# Fitting a nanobody to the strands and loops of a DUF2513 protein

A surface that mixes greasy side chains with acids, amides and exposed backbone poses a double problem. A binder has to cover the nonpolar parts while finding new partners for the polar groups it takes away from water. The site here, on a DUF2513 domain-containing protein from Betaproteobacteria, is such a surface.

Target sequence: MTRDMDLVREILLAIDGHERGYAPQQMKFEGFTDEQIGYHVYILGQAGLLEVADASSIDGSSPKAIPINLTWAGHEFLANAREQSHWLQAKKLMKGAGEGSFQIWQSVLTKVVMNSLGL

Starting nanobody (VHH): QVQLQESGGGLVQPGGSLRLSCAASGRILSDYDASWFRQAPGKEREFVATATAVYDRRFYADSVQGRFTVSRDNAKNTVYLQMNSLKPEDTAVYYCAITFKLGPGDYERYWGQGTQVTVSS

Here is the predicted structure of the unmutated complex.
């Protein structure tokens, strides 16, 4: 299953936008399956962007987790990825470089935000 | 090593109730997540409910929300699943699991052997 950075952003936005600090009980995103969402929550937990509870089965399905809350690092990433215009600019830059690591995504987003501030 | 033993399964009519228990023994870390899974014949094992160590947050699968309640008694290292308004589709082997979070993305999980729940008229 391929990591989708749009789904990563949508998950973080939905949790951040919830009226409580804890994640909503359910999340649905058009164009993404429940299996994709559960898998992305799992790997966001591995990356330290979310606190999660492991909900993986041993029966050969995809790893999955339930989101609990954004971590500090999750909020830091989202701060640079929240604005749609910044996100689209970052995606354009990443498309020119090919698929990149998460560290490259963070650097590109930081530069896009700094440029928008005239820095 | 941790060992888990489920109990409280059985045969029940639709609309009935059962309470499952899971006794944990061995080397128990204080901060563990407690979960229930189930597996119907010919299906993958599916998530049912979890109670987290921190803040005692509880999460349920859509199919059981409002009918099942997960709880735990840390003094007895025992996990419970109260199942109300049971339906034939709840028929499965129910497994308890405990998970120790060792770090970001670093989990250690232990499984019980399962207890059969059959909901049939």
């Amino acid at each position: 299953m391929t990591r989708d950075m749009d789904l990563v952003r949508e998950i973080l936005l939905a949790i951040d936008g919830h009226e409580r600090g804890y994640a909503p009980q359910q999340m649905k995103f058009e164009g993404f399956t429940d299996e994709q969402i559960g898998y992305h929550v799992y790997i966001l937990g591995q990356a330290g962007l979310l606190e999660v509870a492991d909900a993986s089965s041993i029966d050969g399905s995809s790893p999955k987790a339930i989101p609990i809350n954004l971590t500090w690092a999750g909020h830091e990433f989202l701060a640079n990825a929240r604005e749609q215009s910044h996100w689209l600019q970052a995606k354009k830059l990443m498309k020119g470089a090919g698929e990149g690591s998460f560290q490259i995504w963070q650097s590109v987003l930081t530069k896009v935000v700094m440029n928008s501030l005239g820095l | 090593q941790v060992q888990l033993q489920e109990s409280g399964g059985g045969l029940v009519q639709p609309g009935g109730s059962l309470r499952l228990s899971c006794a944990a023994s061995g080397r128990i870390l204080s901060d563990y997540d407690a979960s229930w899974f189930r597996q119907a014949p010919g299906k993958e094992r599916e998530f049912v409910a979890t109670a987290t160590a921190v803040y005692d947050r509880r999460f349920y699968a859509d199919s059981v929300q409002g009918r099942f309640t997960v709880s735990r008694d840390n003094a007895k290292n025992t996990v419970y699943l109260q199942m109300n308004s049971l339906k034939p589709e709840d028929t499965a082997v129910y497994y308890c699991a405990i998970t120790f979070k060792l770090g970001p993305g670093d989990y250690e999980r232990y499984w019980g052997q399962g207890t059969q729940v059959t909901v049939s008229s």

Numbering runs sequentially along each chain and follows no antibody scheme. All structures and binding outcomes here are computed predictions, with nothing measured at the bench.

Every swap is in the binder, and each variant is built on and compared with the incumbent, the best design up to that point. The first incumbent is the starting nanobody, which cannot be placed on the target with confidence.

## CDR2 and the neighbouring loops

Y55→Q + R57→K + R58→S, all in CDR2, is predicted to weaken binding. The swaps remove an aromatic ring and two guanidinium groups in favor of smaller polar side chains. Neither design has a reliable pose, so contacts cannot explain the loss.

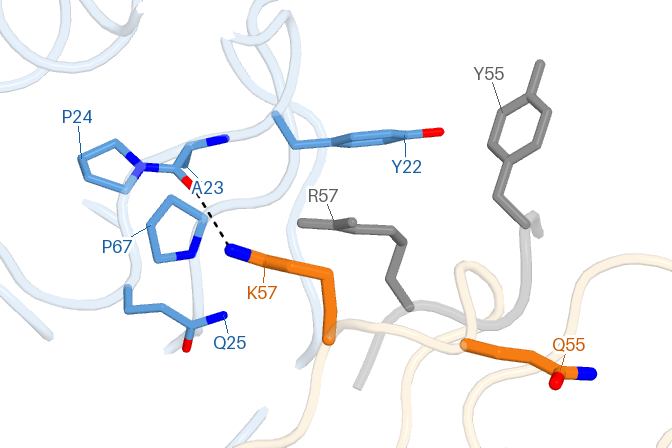
R57→K and Y55→Q near target Y22, A23, P24 and Q25, with old side chains gray, new ones orange and target residues blue. Each close-up shows one of several predicted models, with close polar atoms joined by dashes; some don't hold up in repeat predictions, and the text doesn't count them.

With F59→V in CDR2 and Y107→F + R109→M in CDR3, predicted affinity falls. The variant sheds a ring, a hydroxyl and a positive charge, and its placement is too uncertain to show which matters.

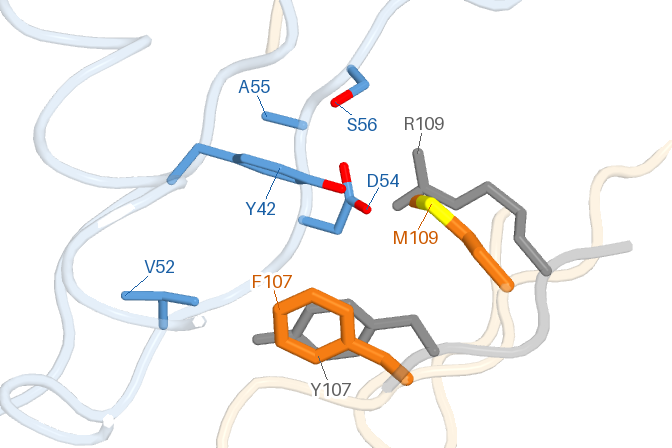
Y107→F and R109→M with target Y42, V52, D54 and S56.

T52→N, alone in CDR2, is predicted to bind worse. An amide replaces a β-branched alcohol, which might alter the loop's shape, but there are no dependable contacts to check this against.

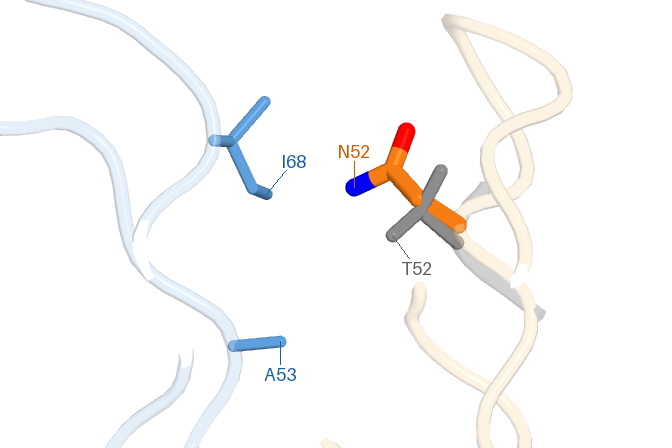
T52→N beside target A53 and I68.

Y55→W also lowers predicted affinity. The indole offers CDR2 more aromatic surface at the price of the phenolic hydroxyl, and the nanobody still finds no definite seat.

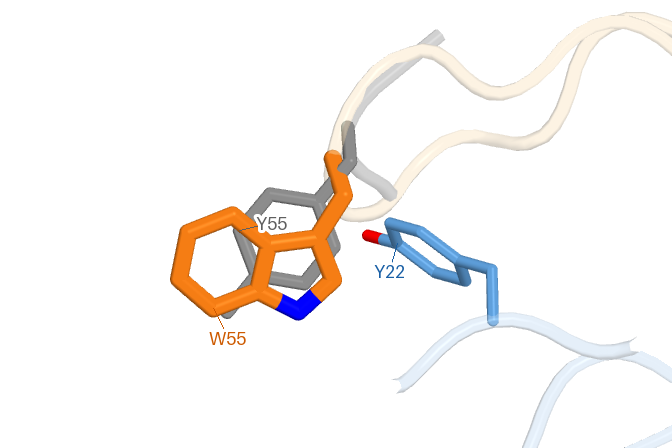
Y55→W beside target Y22.

The combination T50→R + F59→Y + Y107→I is predicted to weaken binding. CDR2 gains a long cation and a hydroxyl while CDR3 loses a ring. The pose remains doubtful, leaving the cause open.

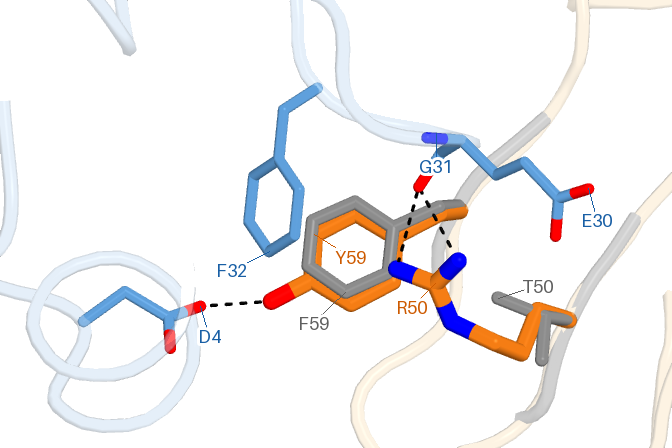
F59→Y and T50→R with target D4, E30, G31 and F32, the old binder laid onto the new pose.

For T52→S, predicted binding is worse. Serine keeps the hydroxyl and drops only a methyl group. Both replacements at 52 remove β-branching, so threonine may help shape CDR2, though no trustworthy pose supports that inference.

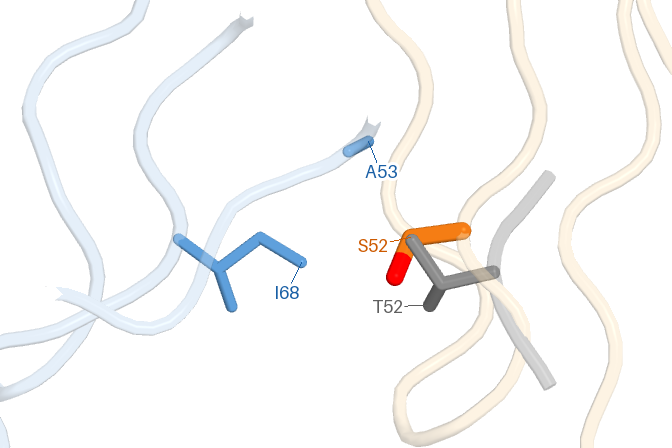
T52→S beside target A53 and I68.

## Side chains across the three CDRs

D33→Q + F59→V + P104→F changes all three loops, and predicted affinity drops. CDR1 loses a charge, CDR2 a ring and CDR3 a backbone-restraining proline. With the complex unresolved, these effects cannot be separated.

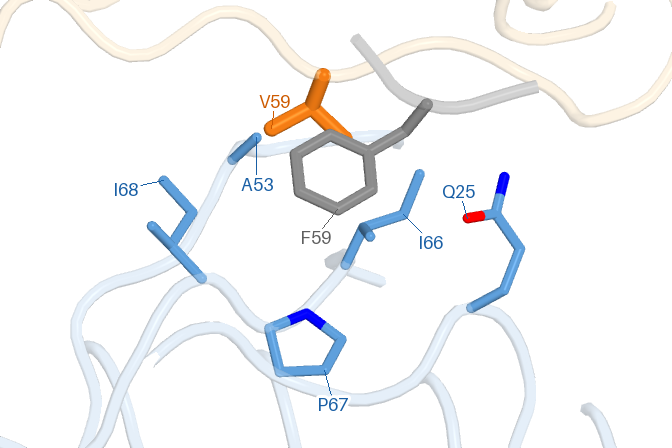
F59→V with target Q25, A53, I66, P67 and I68.

R57→W is predicted to bind worse. Trading a flexible CDR2 cation for a bulky aromatic does not settle the nanobody on the target, and there are no firm contacts to interpret.

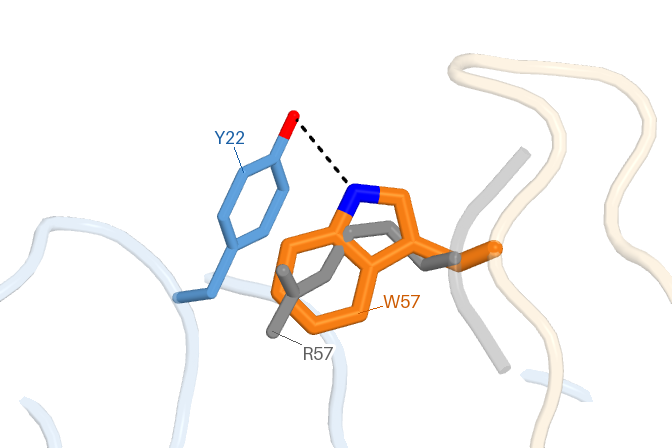
R57→W beside target Y22.

With D33→W + Y55→L + P104→V, the prediction is again weaker binding. A hydrophobic side chain goes into each CDR, yet no convincing complex emerges. This added greasiness is apparently not enough to define an interface.

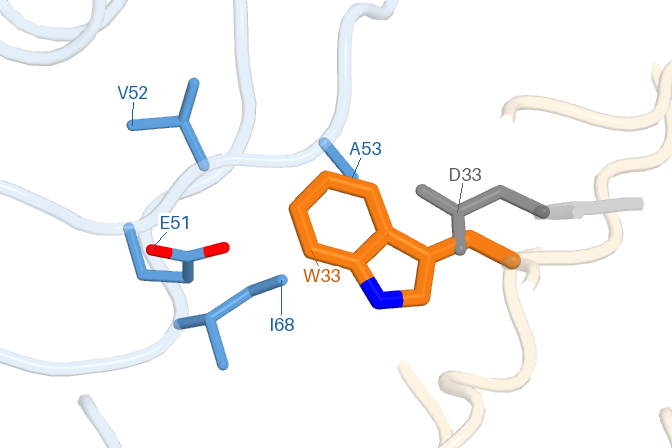
D33→W with target E51, V52, A53 and I68.

Y55→W + R57→Y + G105→I is predicted to weaken binding. It puts two new aromatics in CDR2 and a branched side chain at a flexible point of CDR3. W55 is unfavorable alone, so this result, still without a credible pose, says little about the other two swaps.

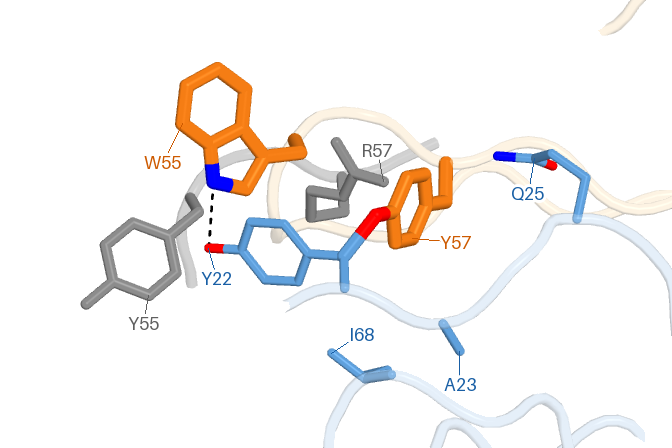
R57→Y and Y55→W with target Y22, A23, Q25 and I68.

## CDR3 position 109 and CDR2 position 59

Predicted affinity falls with R109→Q. Glutamine can still form hydrogen bonds but carries no charge. The CDR3 cation may therefore be useful, although the uncertain placement identifies no partner for it.

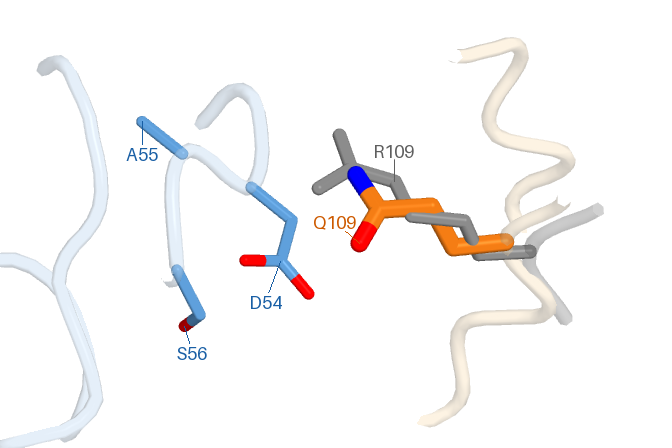
R109→Q with target D54, A55 and S56.

F59→N + Y107→F + R109→K is predicted to strengthen binding, and it becomes the incumbent. There is now a confident pose. In CDR2, N59 hydrogen-bonds to both the backbone and side chain of target Q25 and rests against target I66. In CDR3, F107 lies against target Y42 and D54, while K109 makes a salt bridge with target D54 and a hydrogen bond to the backbone of target S56.

An amide can satisfy polar loop groups as phenylalanine cannot, and lysine suits an exposed acid. Together they plausibly anchor two separate parts of the site, but no single swap can take the credit.

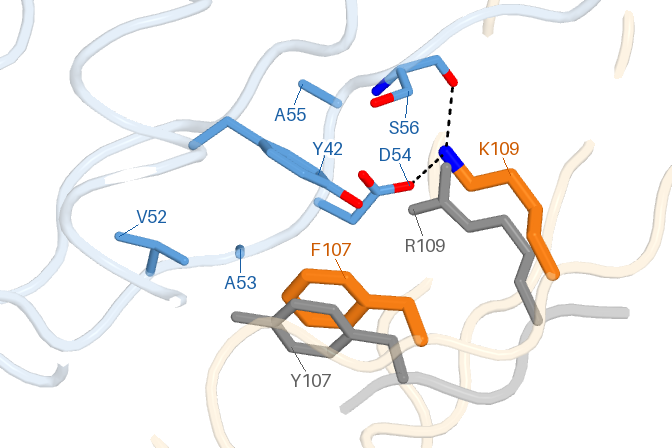
R109→K and Y107→F with target Y42, V52, D54 and S56.

Y55→D + N59→F + K109→R is predicted to bind worse than this new incumbent. Binder Y55 lies against target Y22, E51 and I68, whereas D55 offers only a hydrogen bond to Y22. F59 touches target I66 and I68 but gives up the hydrogen bonds to Q25. R109 retains the salt bridge to target D54 and the bond to the S56 backbone, and adds one to the D54 backbone.

Elsewhere, binder F107 gains contact with target V52, binder F37 leaves target S57, and binder D62 loses its salt bridge to target K28. The losses at 55 and 59 look more costly than the change of cation, though the swaps are not separated.

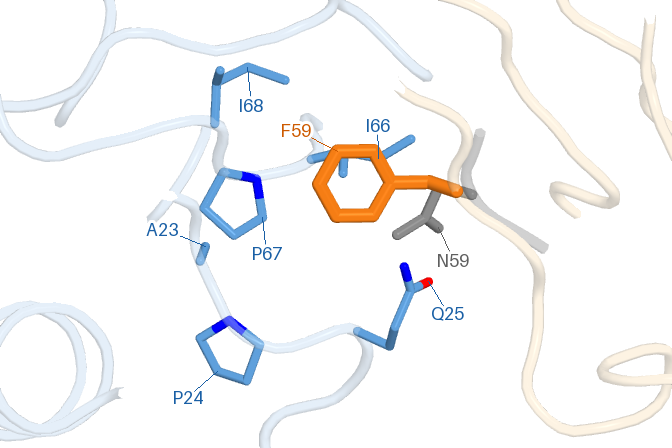
N59→F with target P24, Q25, I66 and I68.

## CDR2 along the target's Y22–Q25 loop

R57→Y raises predicted affinity and is carried forward. Binder R57 sits against target Y22 and I68 and hydrogen-bonds to the backbone of A23. Tyrosine keeps the packing without that bond. Binder T50 also loses contact with target I66, and hydrogen bonds disappear from binder N59 to the target Q25 side chain and from binder D62 to target Q26.

These losses do not explain a gain. Perhaps a rigid ring fits between Y22 and I68 better than a flexible cation. The earlier setbacks with W57, and with Y57 among other swaps, occur in a design with no settled pose, so size and context may both matter.

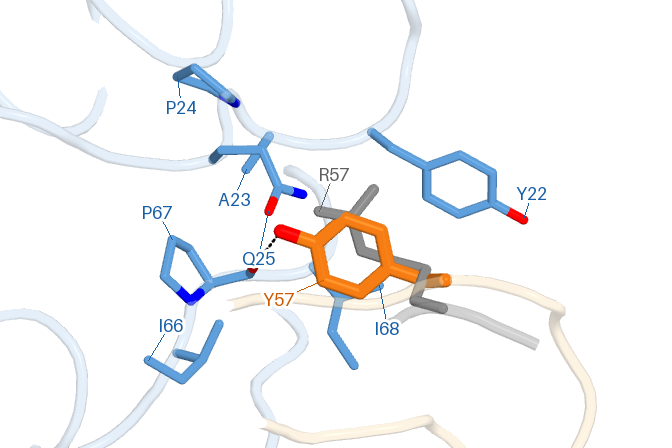
R57→Y with target Y22, A23, P24 and I68.

R58→I leaves predicted binding essentially unchanged, and the incumbent stays. Both residues hydrogen-bond to target Q25 through their own backbone, which probably explains why such different side chains are interchangeable.

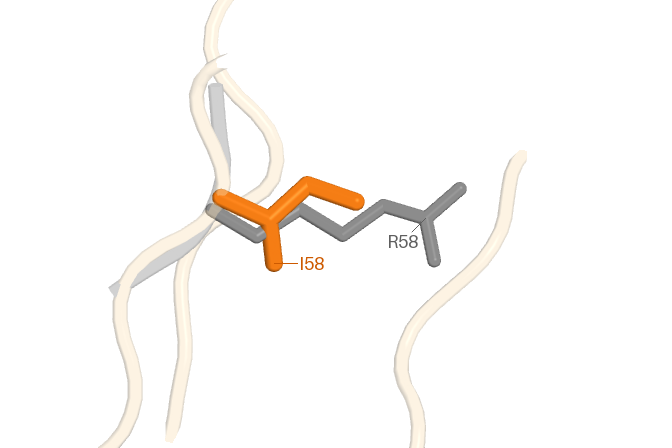
R58→I, with no target residue close enough to be drawn.

With Y55→F + Y57→H + T99→V, predicted affinity falls sharply, and the pose is no longer reliable. In the incumbent, both CDR2 tyrosines lie against target Y22 and I68, and T99 in CDR3 only grazes target D54. The variant strips hydroxyls from 55 and 99 and puts a smaller, more polar ring at 57. Disruption of the tyrosine pair is a reasonable suspect, but a role for V99 cannot be excluded.

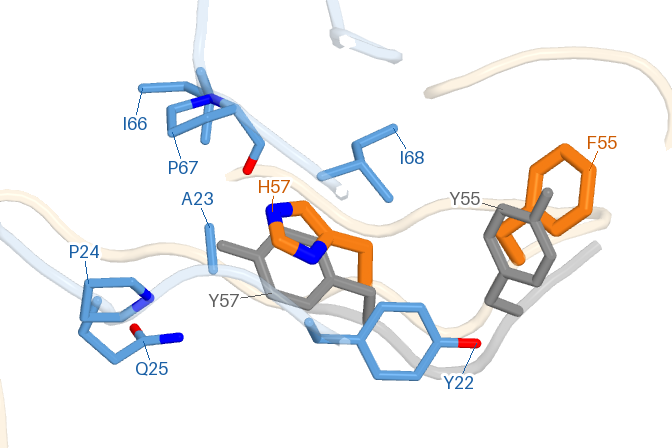
Y57→H and Y55→F with target Y22, A23, P24 and I68, the variant laid onto the earlier design's pose.

## CDR3 at the helix and strand, with CDR1 and CDR2

V54→R + R58→I + G105→S is predicted to bind better and takes over as incumbent. Binder position 54, in CDR2, makes no lasting target contact with either side chain, and I58 keeps the backbone bond to target Q25. In CDR3, G105 only brushes the helix at target Y42, G45 and Q46. S105 nestles against these residues, hydrogen-bonds to the backbone of Y42 and Q46, and also bonds to Y42 through its own backbone.

CDR2 gains contacts too: the binder D56 backbone bonds to target Y22, and binder Y57 to the backbone of target P24. Framework Q65 meets target Q25. Serine, small enough to approach a helix and polar enough to bond with it, is the likeliest contributor, although it is never tested alone.

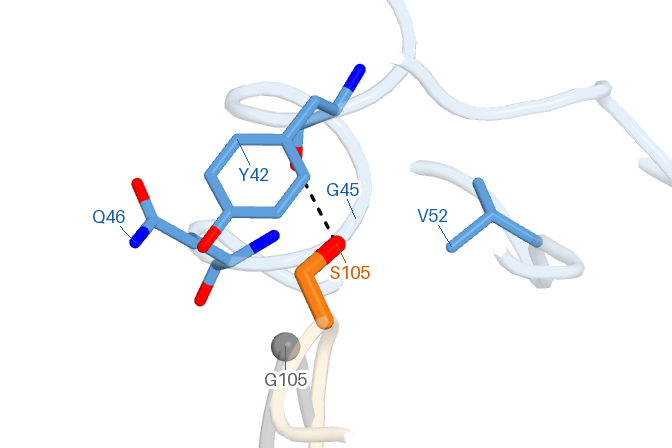
G105→S with target Y42, G45, Q46 and V52.

D33→G + I58→P + K109→L is predicted to weaken binding greatly and is not kept. The variant has no dependable placement. In the incumbent, CDR1's D33 scarcely reaches target A53, I58 bonds to target Q25 through its backbone, and K109 pairs with target D54 and the S56 backbone. Proline lacks a backbone NH and restricts the chain, leucine cannot form a salt bridge, and glycine may loosen CDR1. Any of these could contribute.

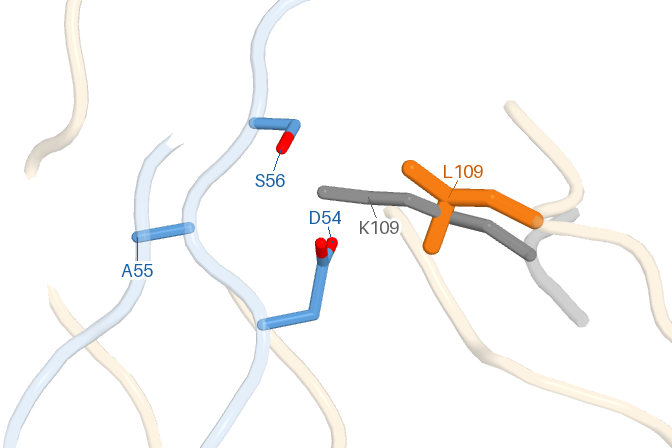
K109→L with target D54, A55 and S56, the variant laid onto the earlier design's pose.

## The assembled interface

The best design carries V54→R + R57→Y + R58→I + F59→N + G105→S + Y107→F + R109→K. It has a confident modelled interface and is predicted to bind far better than the starting nanobody.

Final sequence: QVQLQESGGGLVQPGGSLRLSCAASGRILSDYDASWFRQAPGKEREFVATATARYDYINYADSVQGRFTVSRDNAKNTVYLQMNSLKPEDTAVYYCAITFKLGPSDFEKYWGQGTQVTVSS

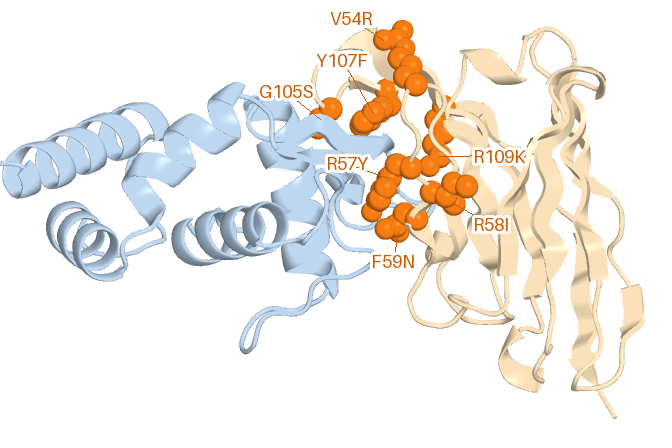
The final complex, with the target pale blue, the binder pale orange and side chains that differ from the start as orange spheres.

## What the target asks of a binder

In CDR2, the predictions favor tyrosines at binder 55 and 57, covering target Y22 and I68. In the final model, Y55 also hydrogen-bonds to target E51, and Y57 to the backbone of A23 and P24. Position 58 accepts arginine or isoleucine because its backbone makes the contact, while a small amide at 59 suits the target Q25 backbone.

In CDR3, they favor a small hydroxyl side chain at 105 against the target's Y42–Q46 helix, phenylalanine at 107 over target A53 and D54, and cations facing the acids: binder K109 to target D54, and the unchanged K101 to target E51. Framework F37, R45, F47 and W111 complete the interface along the target's A55–D59 loop, though none is varied.

The changes to avoid, judging by predicted affinity, are removing the charge at 109, shrinking the rings at 55 and 57, putting proline at 58, and adding hydrophobic bulk with no defined partner. Most of that evidence comes from combined swaps, so it supports the overall pattern more firmly than any one residue: aromatic cover over the nonpolar patch, bordered by well-matched hydrogen bonds and salt bridges.